# Replacements in an antibody Fv against mannose-binding protein C

The target is the C-type lectin domain of rat mannose-binding protein C.

Target sequence: NVGKKYFMSSVRRMPLNRAKALCSELQGTVATPRNAEENRAIQNVAKDVAFLGITDQRTENVFEDLTGNRVRYTNWNEGEPNNVGSGENCVVLLTNGKWNDVPCSDSFLVVCE

Starting Fv, with heavy chain (HC) and light chain (LC) each numbered sequentially: VH: DVQLQESGPSLVKPSQTLSLTCSVTGDSIKRNLWSWIRKFPGNRLEYMGYVFTSGNPLYNPSLKSRISITRDTSKNQYYLDLNSVTTEDTATYYCANLDEDYWGQGTLVTVSA VL: DIVLTQSPATLSVTPGNSVSLSCRASQSVSQFLHWYQQKSHESPRLLIKYGSELESGIPSRFSGSGSGTDFTLSINSVETEDFGMYFCQQVLILLVTFGGGTKLEIK

All structures here, and all gains, losses and ties in binding, are computed rather than measured.

## 1. LC V29I

Does LC V29I, in CDR-L1, make the starting design a better binder?

Prediction: Yes, it does.

LC Val29 has no steady contact with the target, and the larger isoleucine only grazes target Glu25. So faint a touch does not readily explain the gain. This mutant becomes the best design so far.

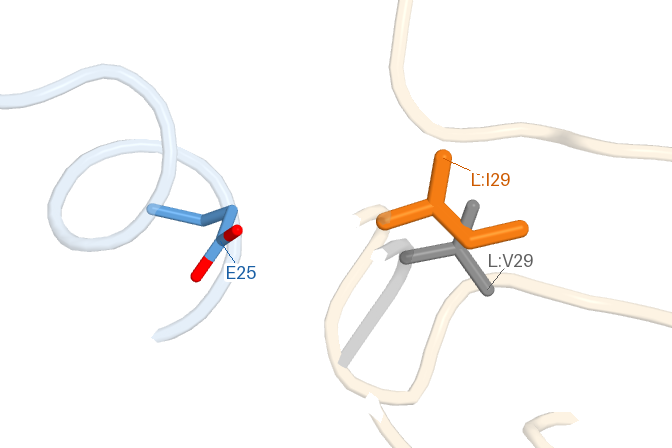
LC V29I beside target Glu25, with the old side chain gray, the new one orange and the target residue blue. Each close-up shows one of several predicted models, with close polar atoms joined by dashes; a bond that most other predictions lack is treated as absent in the text.

## 2. HC P57T

Is the effect of HC P57T, in CDR-H2, on affinity positive, negative, or null?

Prediction: Negative, relative to the best design so far.

Neither residue touches the target steadily. Elsewhere, HC Thr53 gains a backbone hydrogen bond to target Asp48, but CDR-H3 loses its backbone hydrogen bond and salt bridge to target Arg12, and HC Glu100 its salt bridge to target Arg13. The rigid proline may help position the loops indirectly, and it stays.

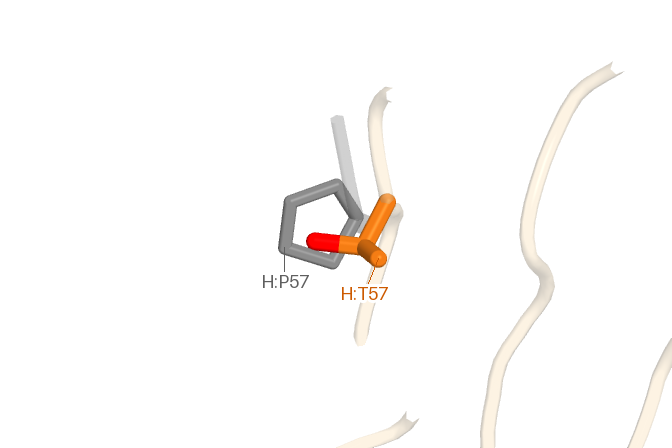
HC P57T, with no target residue near enough to draw.

## 3. HC L98P

What is the expected effect of HC L98P, in CDR-H3, on binding?

Prediction: It is expected to diminish binding greatly.

HC Leu98 makes a backbone hydrogen bond to target Arg12. The mutant cannot be placed reliably on the target, so its contacts are unknown. The loop may depend on leucine's shape, which a proline ring cannot reproduce. The replacement is dropped.

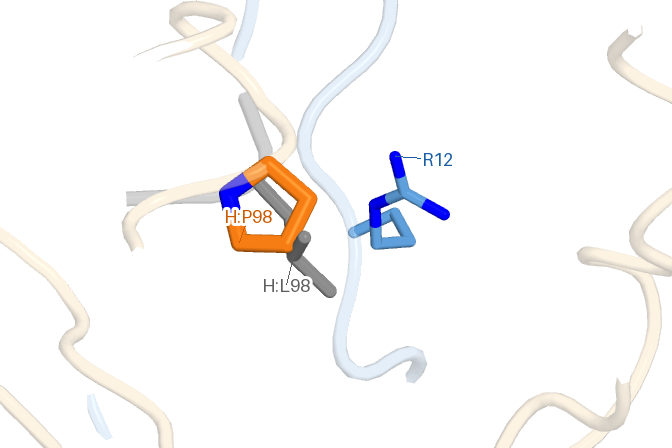
HC L98P with target Arg12.

## 4. LC Q31F

Does binding survive LC Q31F, in CDR-L1, intact?

Prediction: No, it weakens sharply.

LC Gln31 lies against target Arg18 and hydrogen-bonds to it. Phenylalanine rests on target Arg18 and Ala21 but cannot make that bond, and HC Glu100 loses its salt bridge to target Arg13. The arginine seems to prefer a polar partner here to more hydrophobic surface. Glutamine stays.

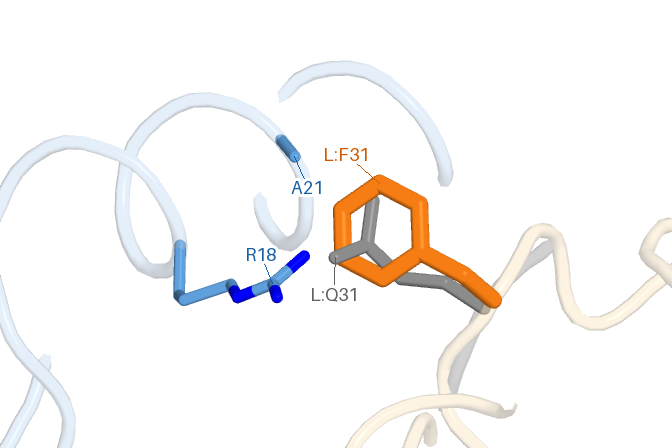
LC Q31F with target Arg18 and Ala21.

## 5. HC F52D

Does HC F52D, in CDR-H2, make this Fv a better binder?

Prediction: No, a worse one.

HC Phe52 sits against target Lys47 and Leu109. Aspartate keeps touching the lysine and forms a salt bridge with it, but gives up the leucine. Although new contacts appear at target Val11 and the Arg13 backbone, HC Asp99 loses its salt bridge to target Arg12. The new charge pair probably cannot repay the ring's hydrophobic packing, and phenylalanine is kept.

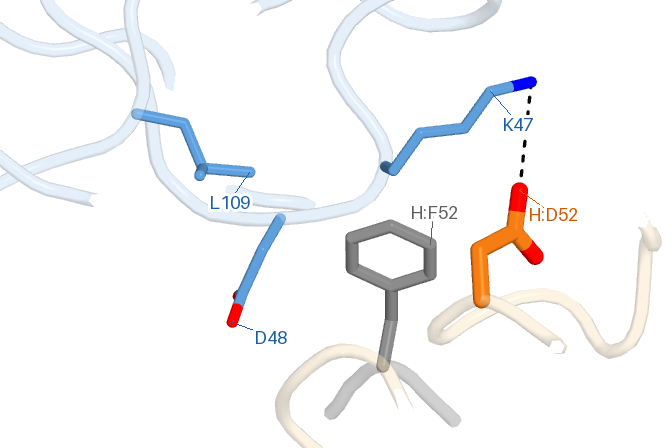
HC F52D with target Lys47, Asp48 and Leu109.

## 6. HC L33I

Is the effect of HC L33I, in CDR-H1, on affinity positive, negative, or null?

Prediction: Strongly negative.

HC Leu33 only brushes target Val11, Asp48 and Leu109, yet isoleucine yields no trustworthy model of the complex. Those light contacts do not explain such a loss, though branching next to the backbone might disturb local packing. Leucine stays.

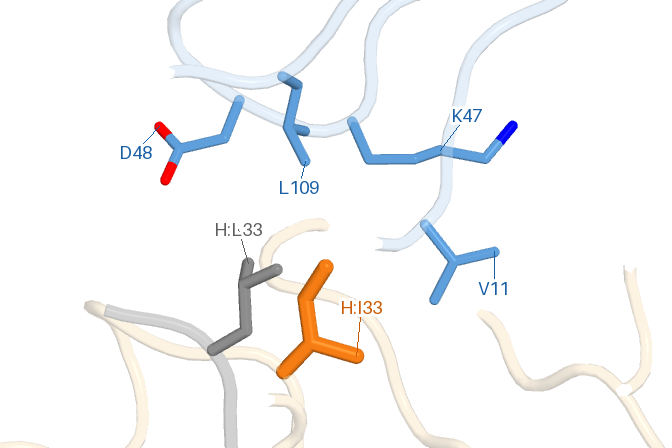
HC L33I with target Val11, Lys47, Asp48 and Leu109.

## 7. HC T53Y

What is HC T53Y, in CDR-H2, expected to do to binding?

Prediction: It is expected to diminish binding greatly.

HC Thr53 touches target Asp48 and hydrogen-bonds to it. Tyrosine spreads across target Ala46, Lys47 and Asp48, bonding to the Ala46 backbone instead. LC Leu92 picks up target Leu22, but HC Asp99 loses its salt bridge to target Arg12 and LC Gln31 its packing against target Arg18. The bulky ring may shift how the whole Fv sits. It is not kept.

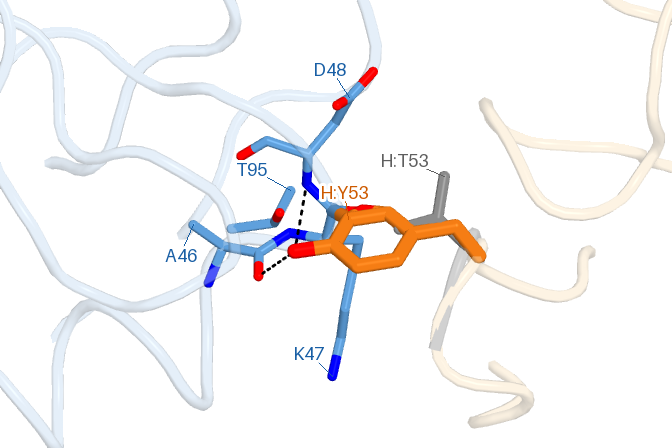
HC T53Y, with the old binder laid onto the new pose, beside target Ala46, Lys47, Asp48 and Thr95.

## 8. LC Q31D

Does binding survive LC Q31D, in CDR-L1, intact?

Prediction: No, it weakens.

Aspartate trades glutamine's hydrogen bond and packing with target Arg18 for a salt bridge, while LC Leu94 gains contact with target Ser10. Together with LC Q31F, this suggests that the position needs both polarity and glutamine's reach. Glutamine again stays.

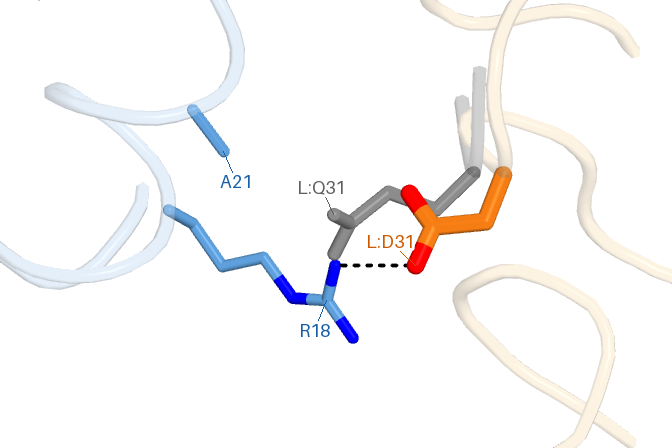
LC Q31D with target Arg18 and Ala21.

## 9. HC D99E

Does HC D99E, in CDR-H3, make this Fv a better binder?

Prediction: No, a far worse one.

HC Asp99 forms salt bridges with target Arg12 and Arg13 and leans on the latter. Glutamate preserves the charge, but the mutant's position on the target is left uncertain. One extra methylene may spoil the fit to the arginines. Aspartate is retained.

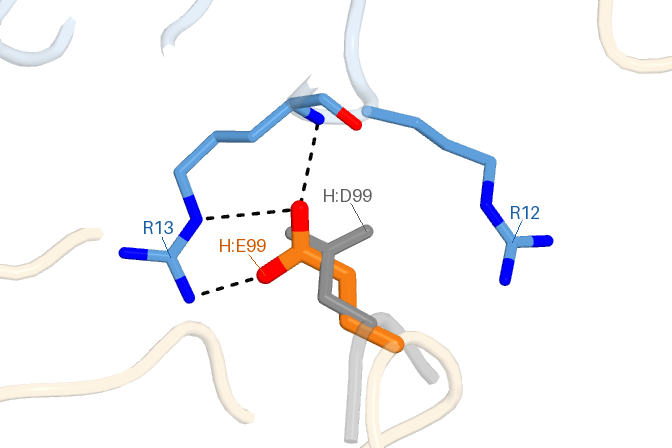
HC D99E with target Arg12 and Arg13.

## 10. LC F32N

Is the effect of LC F32N, in CDR-L1, on affinity positive, negative, or null?

Prediction: Negative, by a wide margin.

LC Phe32 covers Ala21 and Leu22 on a target helix. With asparagine, no dependable bound arrangement emerges. A small polar amide is presumably a poor cover for this hydrophobic patch, and the ring stays.

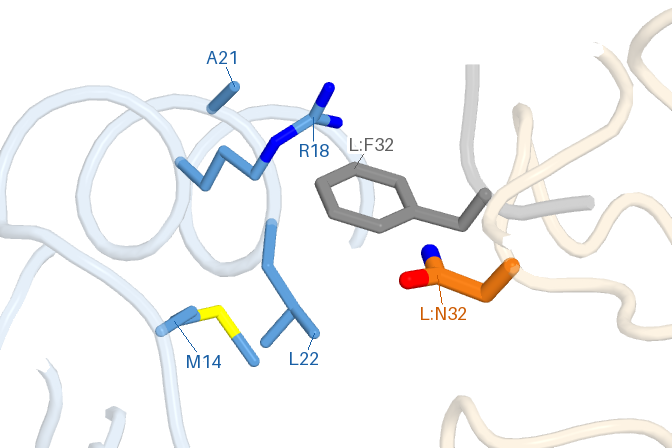
LC F32N with target Met14, Arg18, Ala21 and Leu22.

## 11. HC T53P

What is the expected effect of HC T53P, in CDR-H2, on binding?

Prediction: Binding is expected to fall steeply.

Proline lacks the hydroxyl available for HC Thr53's hydrogen bond to target Asp48, and it restricts the backbone, which may distort the loop. The modelled complex is too uncertain to show new contacts. Threonine remains.

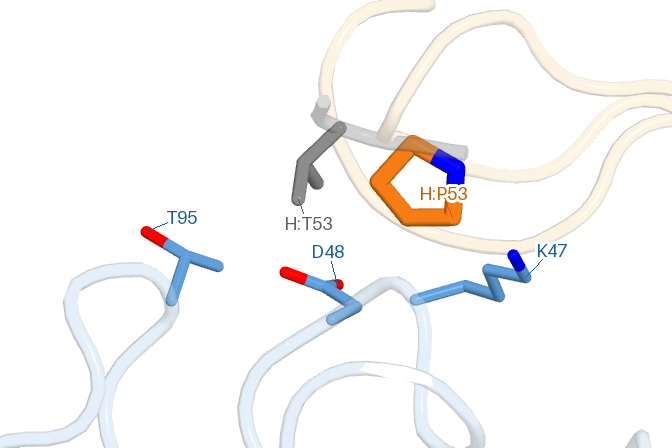
HC T53P with target Lys47, Asp48 and Thr95.

## 12. LC S30G

Does binding survive LC S30G, in CDR-L1, intact?

Prediction: Yes, it is about the same.

LC Ser30 rests against target Glu25, whereas glycine makes a backbone hydrogen bond to it. HC Glu100 loses its salt bridge to target Arg13, and LC Gln31 its packing against target Arg18. These losses may be minor, or offset by the new bond. With no clear gain, serine stays.

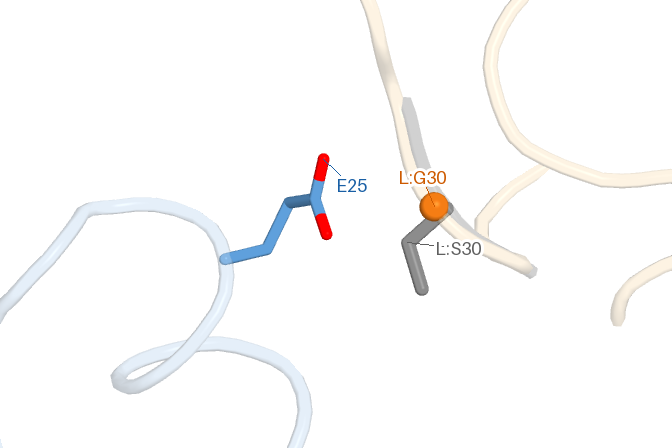
LC S30G with target Glu25.

## 13. LC V96E

Does LC V96E, in CDR-L3, make this Fv a better binder?

Prediction: Yes, a far better one.

LC Val96 makes no lasting target contact, while glutamate lies against target Arg12 and forms a salt bridge with it. HC Asp99 gives up its own bridge to that arginine, and HC Asn32 its hydrogen bond to target Arg13. HC Leu33 settles onto target Val11, and HC Thr53 shifts from target Asp48 to Lys47.

The gain plausibly comes from giving target Arg12 its own acidic partner, leaving HC Asp99 paired with target Arg13. This mutant is now the best design so far.

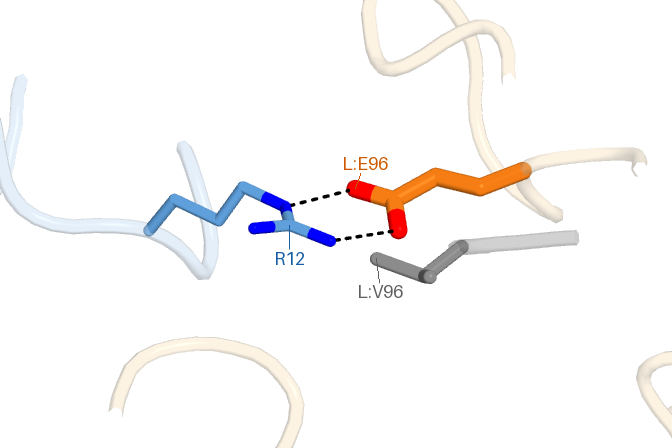
LC V96E with target Arg12.

## 14. HC L98V

Is the effect of HC L98V, in CDR-H3, on affinity positive, negative, or null?

Prediction: Strongly negative, relative to LC V29I/V96E.

Valine keeps the backbone hydrogen bond to target Arg12. LC Phe32 gains contact with target Arg18 and LC Ile93 with target Leu26, while HC Thr53 leaves target Lys47. These shifts hardly explain the loss. As with proline at this position, leucine's shape may be what is missed, and leucine is kept.

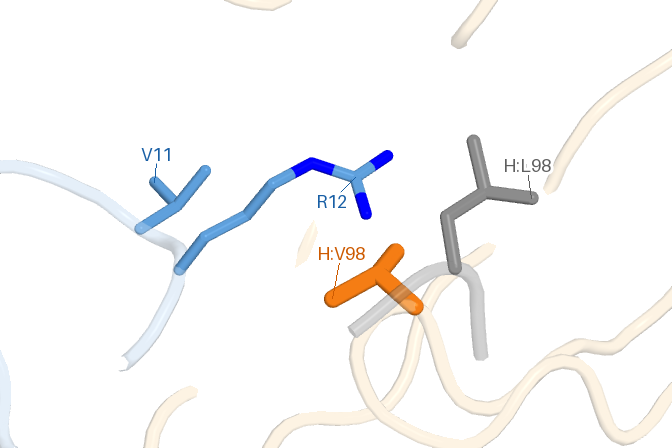
HC L98V with target Val11 and Arg12.

## 15. HC T53P

What is the expected effect of HC T53P on binding, now that LC Glu96 is present?

Prediction: It is again expected to diminish binding greatly.

Here HC Thr53 only rests on target Lys47, and proline touches both Lys47 and Asp48, so the contacts do not account for the result. With no hydrogen bond to the target to lose, strain in CDR-H2 is a plausible cause in both proline mutants. Threonine stays.

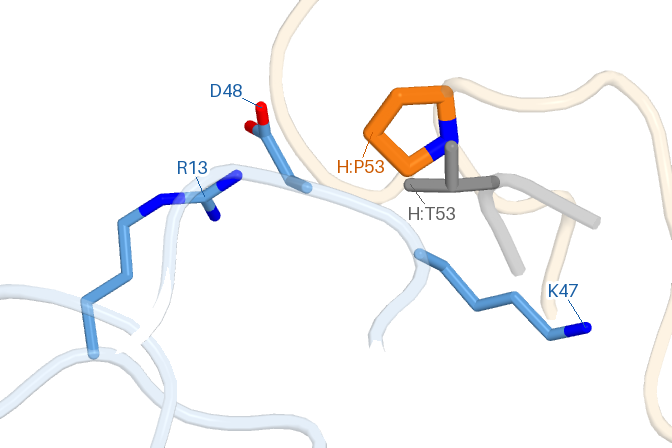
HC T53P with target Arg13, Lys47 and Asp48.

## The overall best design

The best design is LC V29I/V96E. It is predicted to bind far better than the start, and its interface is modelled with confidence.

Final sequence: VH: DVQLQESGPSLVKPSQTLSLTCSVTGDSIKRNLWSWIRKFPGNRLEYMGYVFTSGNPLYNPSLKSRISITRDTSKNQYYLDLNSVTTEDTATYYCANLDEDYWGQGTLVTVSA VL: DIVLTQSPATLSVTPGNSVSLSCRASQSISQFLHWYQQKSHESPRLLIKYGSELESGIPSRFSGSGSGTDFTLSINSVETEDFGMYFCQQVLILLETFGGGTKLEIK

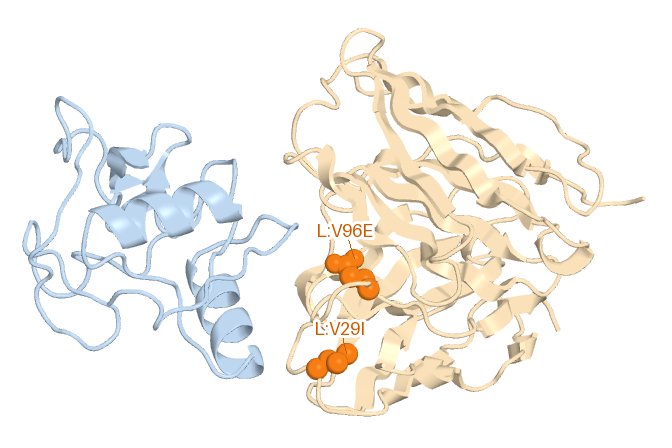
The final complex, with the target pale blue, the binder pale orange and the LC V29I/V96E side chains as orange spheres.

## What this target wants from a binder

The predictions favor well-placed acids facing the target's arginines: LC Glu96 at Arg12, HC Asp99 and Glu100 at Arg13, and LC Glu53 at Arg18. Hydrogen bonds support them, from LC Gln89 and the HC Leu98 backbone to target Arg12, and from the neutral LC Gln31 to target Arg18.

They also favor aromatic cover for hydrophobic patches, with LC Phe32 on target Ala21 and Leu22, and HC Phe52 on target Val11 and Leu109. Near target Glu25, isoleucine is preferred to valine at LC position 29, while LC position 30 accepts serine or glycine.

The predictions argue against trading those rings for small polar residues, replacing LC Gln31 with phenylalanine or aspartate, putting tyrosine or proline at HC position 53, or exchanging HC Pro57 for threonine. Even the conservative HC replacements L33I, L98V and D99E each cost much predicted affinity, so side-chain length and branching appear to matter alongside charge.